# Minibinder changes against a Priestia IS200/IS605 family transposase

Target, an IS200/IS605 family transposase from Priestia: MRKYKEKKFHSKVVHSCKYQVVWCTQNQRDILKGDVVLRLRELIEKSMEAEDVEGEIINLEIFPSYVDLIVSINPQFGIDKLVRHLKRKTSGPLREEFTSIKGRVSSTWTLSYYVNTLDSSASEAIKEYLESQQPK

Starting minibinder and first reference: MELTEDQIQFLKMLKPIAERHIASRENIIKQAREGKKEDPDNREEYEAMIELAKEIKANQESVLEAAEELLQ

Modelled complex:
């Protein structure tokens, strides 16, 4: 169980920017299994500790073909920059360390991601994503 | 109404995600309320856990409702 202290959430310059982001593996291939999951979690956690990233993981779940992350971040850093940072820092190591990934996909992640702010209704975020990000 | 197959698949992915979050946040709230009674010295920490869990739960209930409505 994750422990939360009042100072952790409020000492970060009164952060109110919490997001849910979901992104998928290329072609939704089920490559995130076994030791890959443990390594990916470690890579994400390490990438969040980078000096330029001001954010905290609230919840991280890794599924065979997607990642579901709830995060609190500094709004000036920006959620798009964070997702790109996480994708960049995880793709290479996973492909180098696991032949089960390198041989199955040409890129670990899709380019797009779903984002939802926790401060407002998700209905509009879902509709905007459907209309702008992934129409076929 | 005229959702593409990819849009339908995305909504079908979001439903179980939201359901899982709702269930886990309900459990966190329940456990934190019990902890608040059993460990009053840390009351404020439990209250913060409860408030964050409620915020996430409400947001994910909105996600589930929207996804279900769109999949009709």
């Amino acid at each position: 169980m994750r422990k939360y202290k009042e100072k952790k959430f409020h000492s970060k310059v009164v952060h109110s920017c919490k997001y849910q982001v979901v992104w998928c593996t290329q072609n939704q291939r089920d490559i995130l299994k076994g030791d890959v999951v443990l390594r990916l979690r470690e890579l994400i956690e390490k990438s969040m500790e980078a000096e330029d990233v001001e954010g905290e993981i609230i919840n991280l779940e890794i599924f065979p073909s997607y990642v579901d992350l709830i995060v609190s971040i500094n709004p000036q850093f920006g959620i798009d920059k964070l997702v790109r940072h996480l994708k960049r820092k995880t793709s290479g190591p996973l492909r180098e360390e696991f032949t089960s990934i390198k041989g199955r996909v040409s890129s670990t992640w899709t380019l797009s991601y779903y984002v939802n702010t926790l401060d407002s209704s998700a209905s509009e975020a879902i509709k905007e994503y459907l209309e702008s990000q992934q129409p076929k | 109404m005229e959702l593409t197959e990819d849009q339908i698949q995305f909504l079908k992915m979001l439903k179980p995600i939201a359901e899982r979050h709702i269930a886990s946040r309900e459990n966190i709230i329940k456990q934190a309320r019990e902890g608040k009674k059993e460990d009053p010295d840390n009351r404020e920490e439990y209250e913060a856990m409860i408030e964050l869990a409620k915020e996430i739960k409400a947001n994910q209930e909105s996600v589930l409702e929207a996804a279900e409505e769109l999949l009709q």

All structures and outcomes here are computed, and none comes from a binding measurement.

## 1. E45Y, N59Y and A66L

With E45Y, N59Y and A66L, all in binder helix 2, the candidate is a poorer predicted binder and is set aside. In the reference, binder N59 hydrogen-bonds to the target's N116 and T117 backbone, binder A66 rests on target S123, and binder E45 has no steady partner. The candidate cannot be placed reliably on the target, and no single change can be blamed.

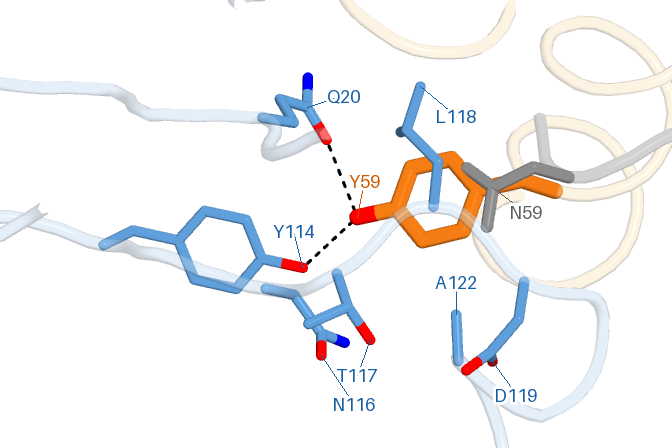
Binder N59Y near target N116, T117 and L118, with the old side chain gray, the new one orange and target residues blue. Only one of the repeated predictions is pictured each time, with dashes for its possible hydrogen bonds; the description keeps to bonds found in a majority of the models.

## 2. A66T

A66T alone gives a better predicted binder and becomes the reference. Alanine touches only target S123, while threonine also reaches I126 on the same target helix. The slightly larger side chain probably fills spare room there.

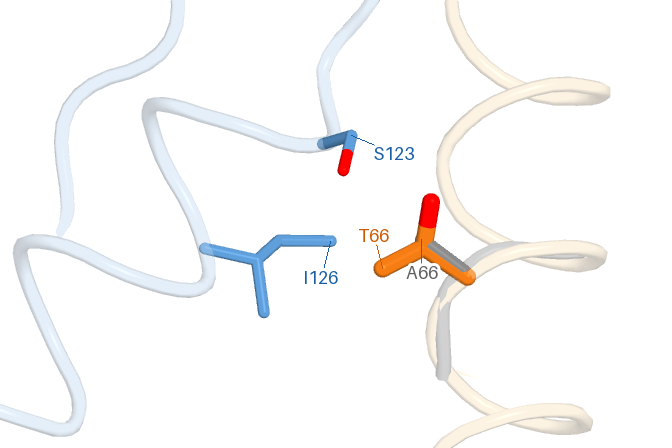
Binder A66T with target S123 and I126.

## 3. L11F

Changing L11 to phenylalanine in helix 1 makes a poorer predicted binder, so leucine stays. Leucine packs against target L130, but the ring finds no lasting contact. Binder Q7 also loses its hydrogen bond to the L130 backbone, and binder F10 loses target Y129 and L130. Although binder I17 gains target V22, the extra bulk seems to unsettle the neighbouring packing.

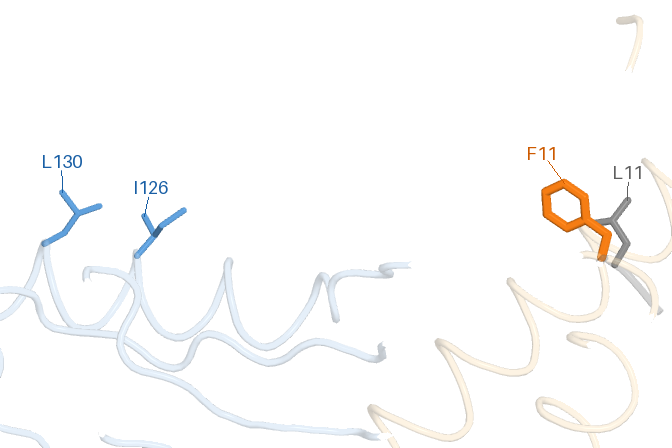
Binder L11F with target I126 and L130.

## 4. M13I

The M13I candidate is about as good a predicted binder as the reference and is not kept. In helix 1, methionine touches target V22 and Y66, and isoleucine only Y66. Binder I17 picks up target V22 and D68 while binder F10 loses target L130, so gains and losses may cancel.

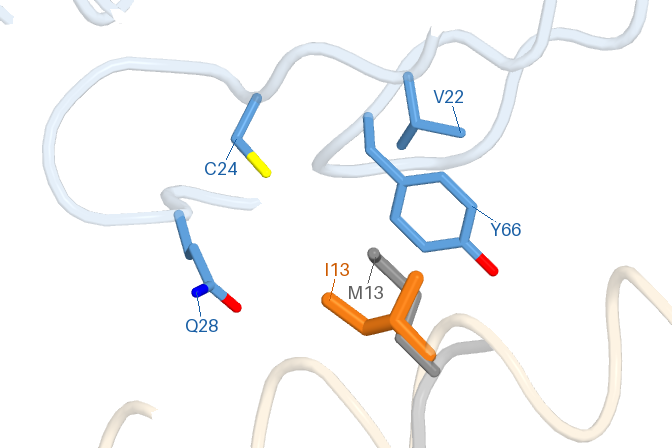
Binder M13I with target V22, C24, Q28 and Y66.

## 5. L14I

L14I, also in helix 1, leaves predicted binding essentially unchanged, and the reference stands. Leucine lies against target Y114 and I126, whereas isoleucine holds neither steadily. Those particular contacts appear dispensable, at least while the side chain stays hydrophobic.

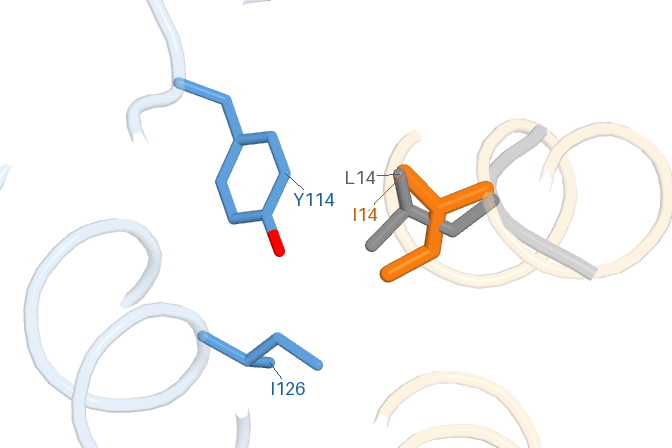
Binder L14I with target Y114 and I126.

## 6. N59E

A poorer predicted binder results from N59E, which is dropped. Glutamate still bonds to target N116 and touches L118, but loses asparagine's hydrogen bonds to the target backbone at T117 and S120. A likely reason is that the longer carboxylate cannot donate hydrogen bonds as an amide does. Among other shifts, the salt bridge from binder E55 to target K18 disappears.

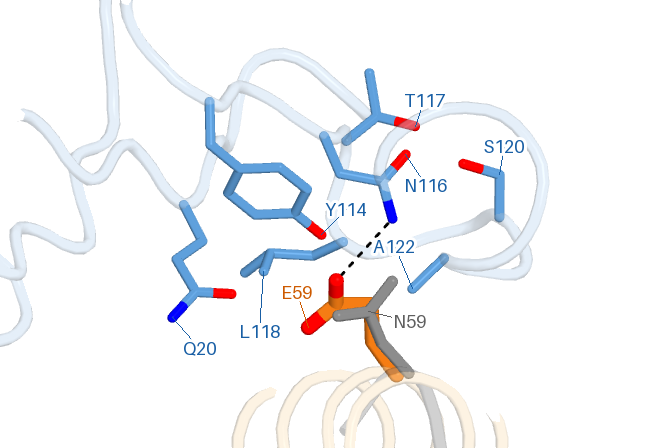
Binder N59E with target N116, T117, L118 and S120.

## 7. Q7Y, E55R and V63L

Together, Q7Y, E55R and V63L make a far poorer predicted binder, and none is retained. In the reference, binder Q7 bonds to the target's L130 backbone, binder E55 pairs with target K18, and binder V63 contacts target A122 and I126. No dependable model of the new complex emerges. Arginine might repel K18, or the added bulk might crowd the interface, but the effects cannot be separated.

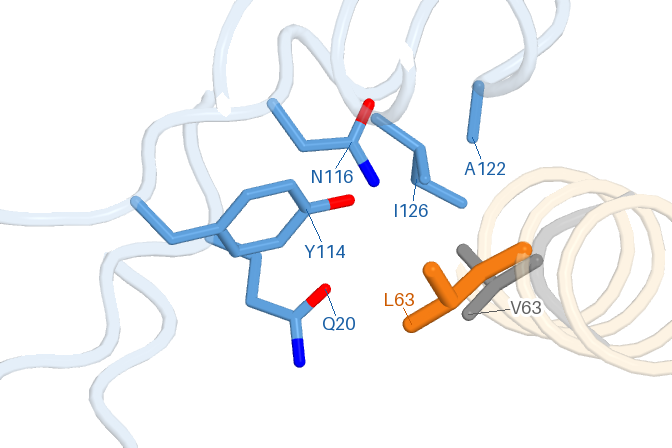
Binder V63L, overlaid on the reference pose, near target A122 and I126.

## 8. P16S

With P16S in helix 1, the candidate is a better predicted binder and takes over as the reference. Neither proline nor serine has a steady target contact. The adjacent binder I17 gains target V22 and D68, while binder R20 loses its salt bridge to target E61 and binder V63 loses target I126. These shifts do not clearly explain the gain. Serine restores a backbone NH, which may let the helix form more regularly.

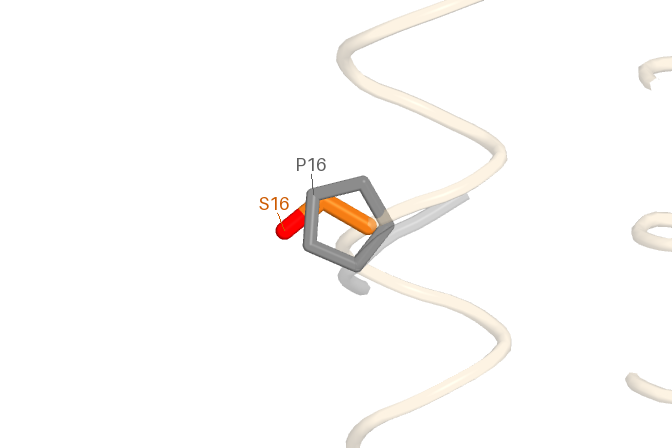
Binder P16S, with no target residue close enough to draw.

## 9. T4N

T4N yields neither a better nor a poorer predicted binder and is not adopted. This position lies in the binder's opening loop, and neither polar side chain engages the target consistently.

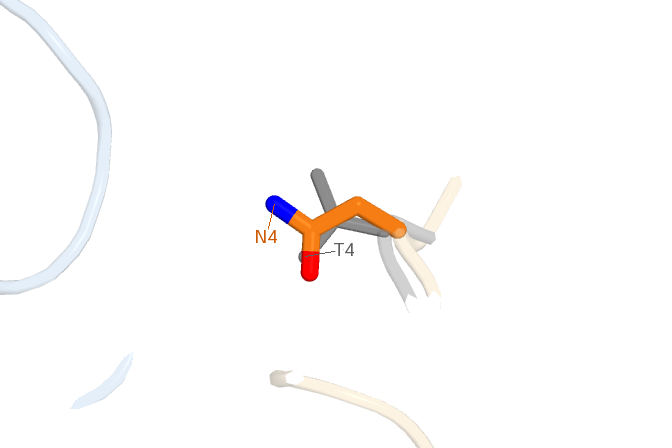
Binder T4N, with no target residue within drawing range.

## 10. Q7M

As a predicted binder, the Q7M candidate is level with the reference, so glutamine remains. Q7, early in helix 1, has no stable contact in this reference. Methionine reaches target L130 and Q134, and binder M1 also meets L130, yet the added packing brings no evident benefit.

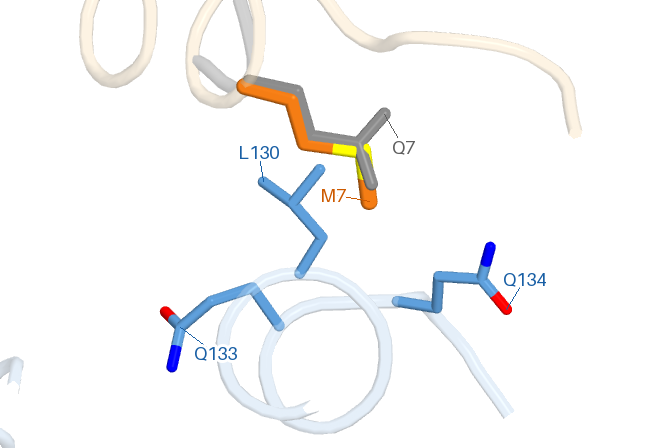
Binder Q7M with target L130, Q133 and Q134.

## 11. L14E, I17M and H21Y

The helix 1 combination L14E, I17M and H21Y is a much poorer predicted binder and is discarded. In the reference, all three face the target's strands: L14 touches Y114, I17 touches V22, Y66 and D68, and H21 bonds to D68 while resting on target N59 and I70. The candidate's position on the target is too uncertain to read contacts from, and each change's share is unknown.

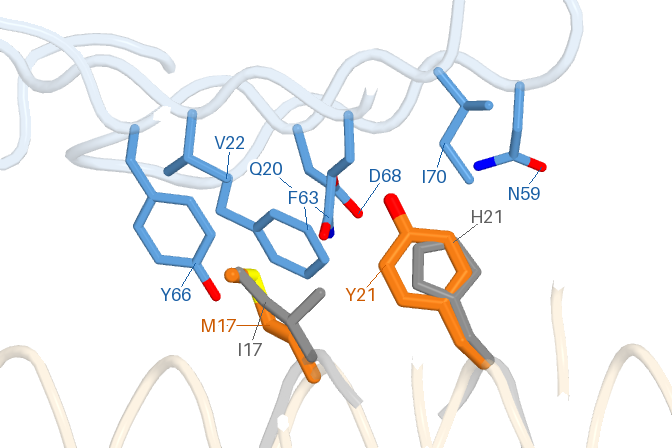
Binder H21Y and I17M, overlaid on the reference pose, with target V22, Y66, D68 and I70.

## 12. N59V

Valine in place of binder N59 gives a far poorer predicted binder, and asparagine stays. Valine still touches target L118 but cannot make the hydrogen bonds to the target's N116 and T117 backbone. Binder V63 regains target I126, which apparently does not compensate.

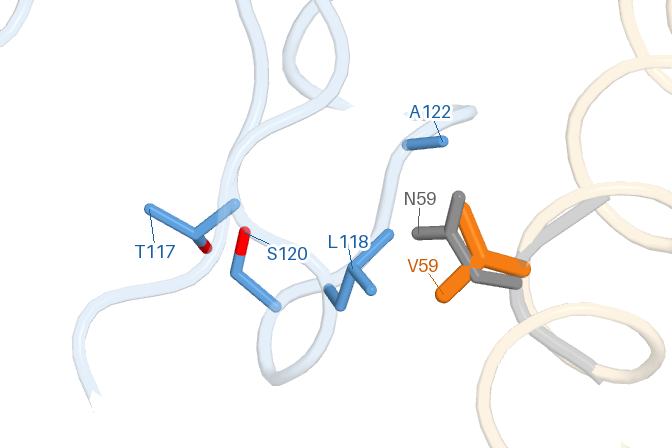
Binder N59V with target T117, L118, S120 and A122.

## 13. N59F

The N59F candidate is a much poorer predicted binder, leaving the reference in place. The ring packs against target Q20, N116 and L118 but forms none of asparagine's hydrogen bonds. Glutamate keeps one of those bonds and costs less than valine or phenylalanine, which suggests that this site needs polar pairing more than bulk.

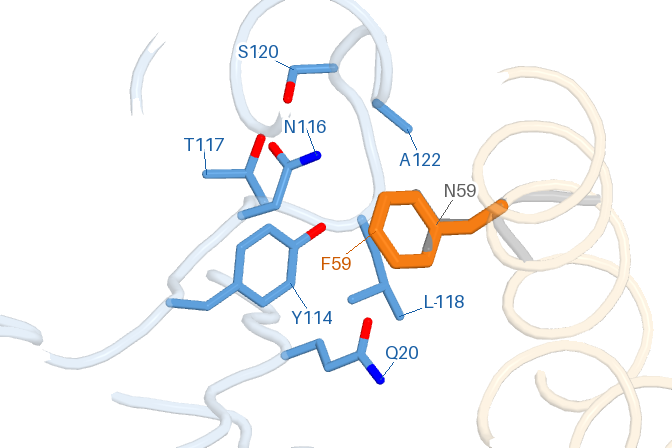
Binder N59F with target Q20, N116, T117 and L118.

## 14. R33K

R33K makes a comparable predicted binder and is not carried forward. This helix 1 position keeps its positive charge and has no persistent target partner before or after.

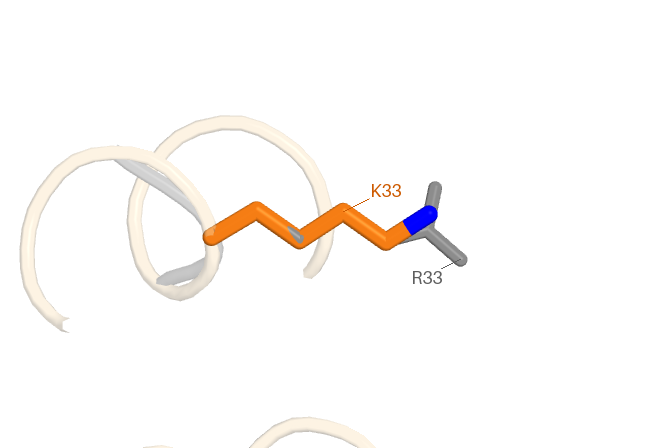
Binder R33K, with no target residue near enough to show.

## 15. Q9S, M13I and R33K

Combining Q9S, M13I and R33K in helix 1 produces a better predicted binder, which becomes the reference. Binder Q9 only grazes target Q28, whereas serine hydrogen-bonds to it. Binder I13 keeps target Y66 but not V22, K33 stays clear of the target, and binder N59 loses its bond to target N116. M13I and R33K are each neutral alone, so the serine bond is a plausible contributor, but Q9S is not tested separately.

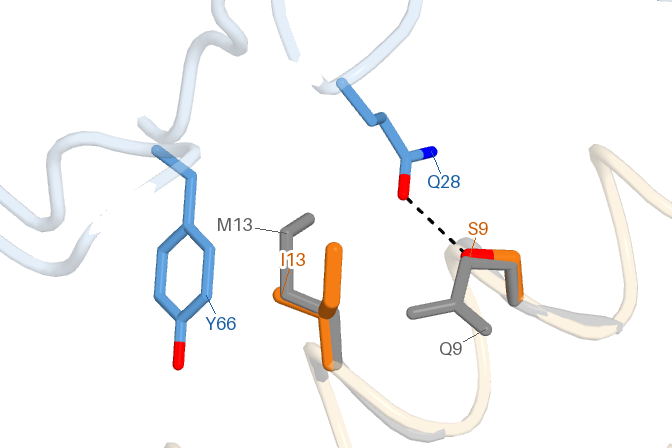
Binder M13I and Q9S with target Q28 and Y66.

## 16. L14E

On its own, L14E makes a far poorer predicted binder and is rejected. Glutamate keeps leucine's contact with target Y114 but loses I126. Binder N59 regains its bond to target N116, and binder E55 loses target L118. Since isoleucine is tolerated without either of leucine's contacts, the cost probably comes from putting a charge in hydrophobic surroundings.

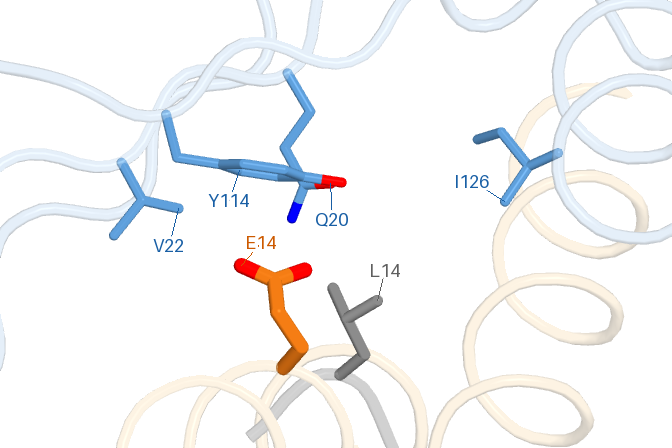
Binder L14E with target Q20, V22, Y114 and I126.

## The resulting design

Candidate 15 is the best overall, carrying Q9S, M13I, P16S, R33K and A66T. It is a far better predicted binder than the start, and its interface is modelled with confidence.

Final sequence: MELTEDQISFLKILKSIAERHIASRENIIKQAKEGKKEDPDNREEYEAMIELAKEIKANQESVLETAEELLQ

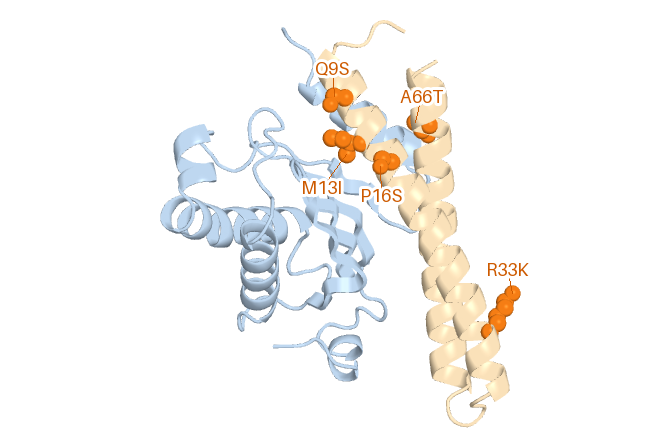
The final complex, with the target pale blue, the binder pale orange and side chains that differ from the start as orange spheres.

## What this target wants

The predictions favor a hydrophobic face on binder helix 1, where F10, L11, I13, L14 and I17 cover target V22, C24, Y66, Y114, I126, Y129 and L130. Binder position 11 prefers leucine to phenylalanine, and 14 accepts leucine or isoleucine. Serine does better than proline at 16, and serine at 9 may help by bonding to target Q28.

On helix 2, they favor asparagine at 59, hydrogen-bonded to the target backbone around T117, and threonine over alanine at 66, against target S123 and I126. Binder H21, R25, E55 and Q60 make modelled polar links to target D68, N59, K18 and Q20 respectively, though none is tested alone.

The changes predicted to cost most on their own, and so the ones to avoid, are a negative charge at binder position 14 and a hydrophobic side chain at binder position 59.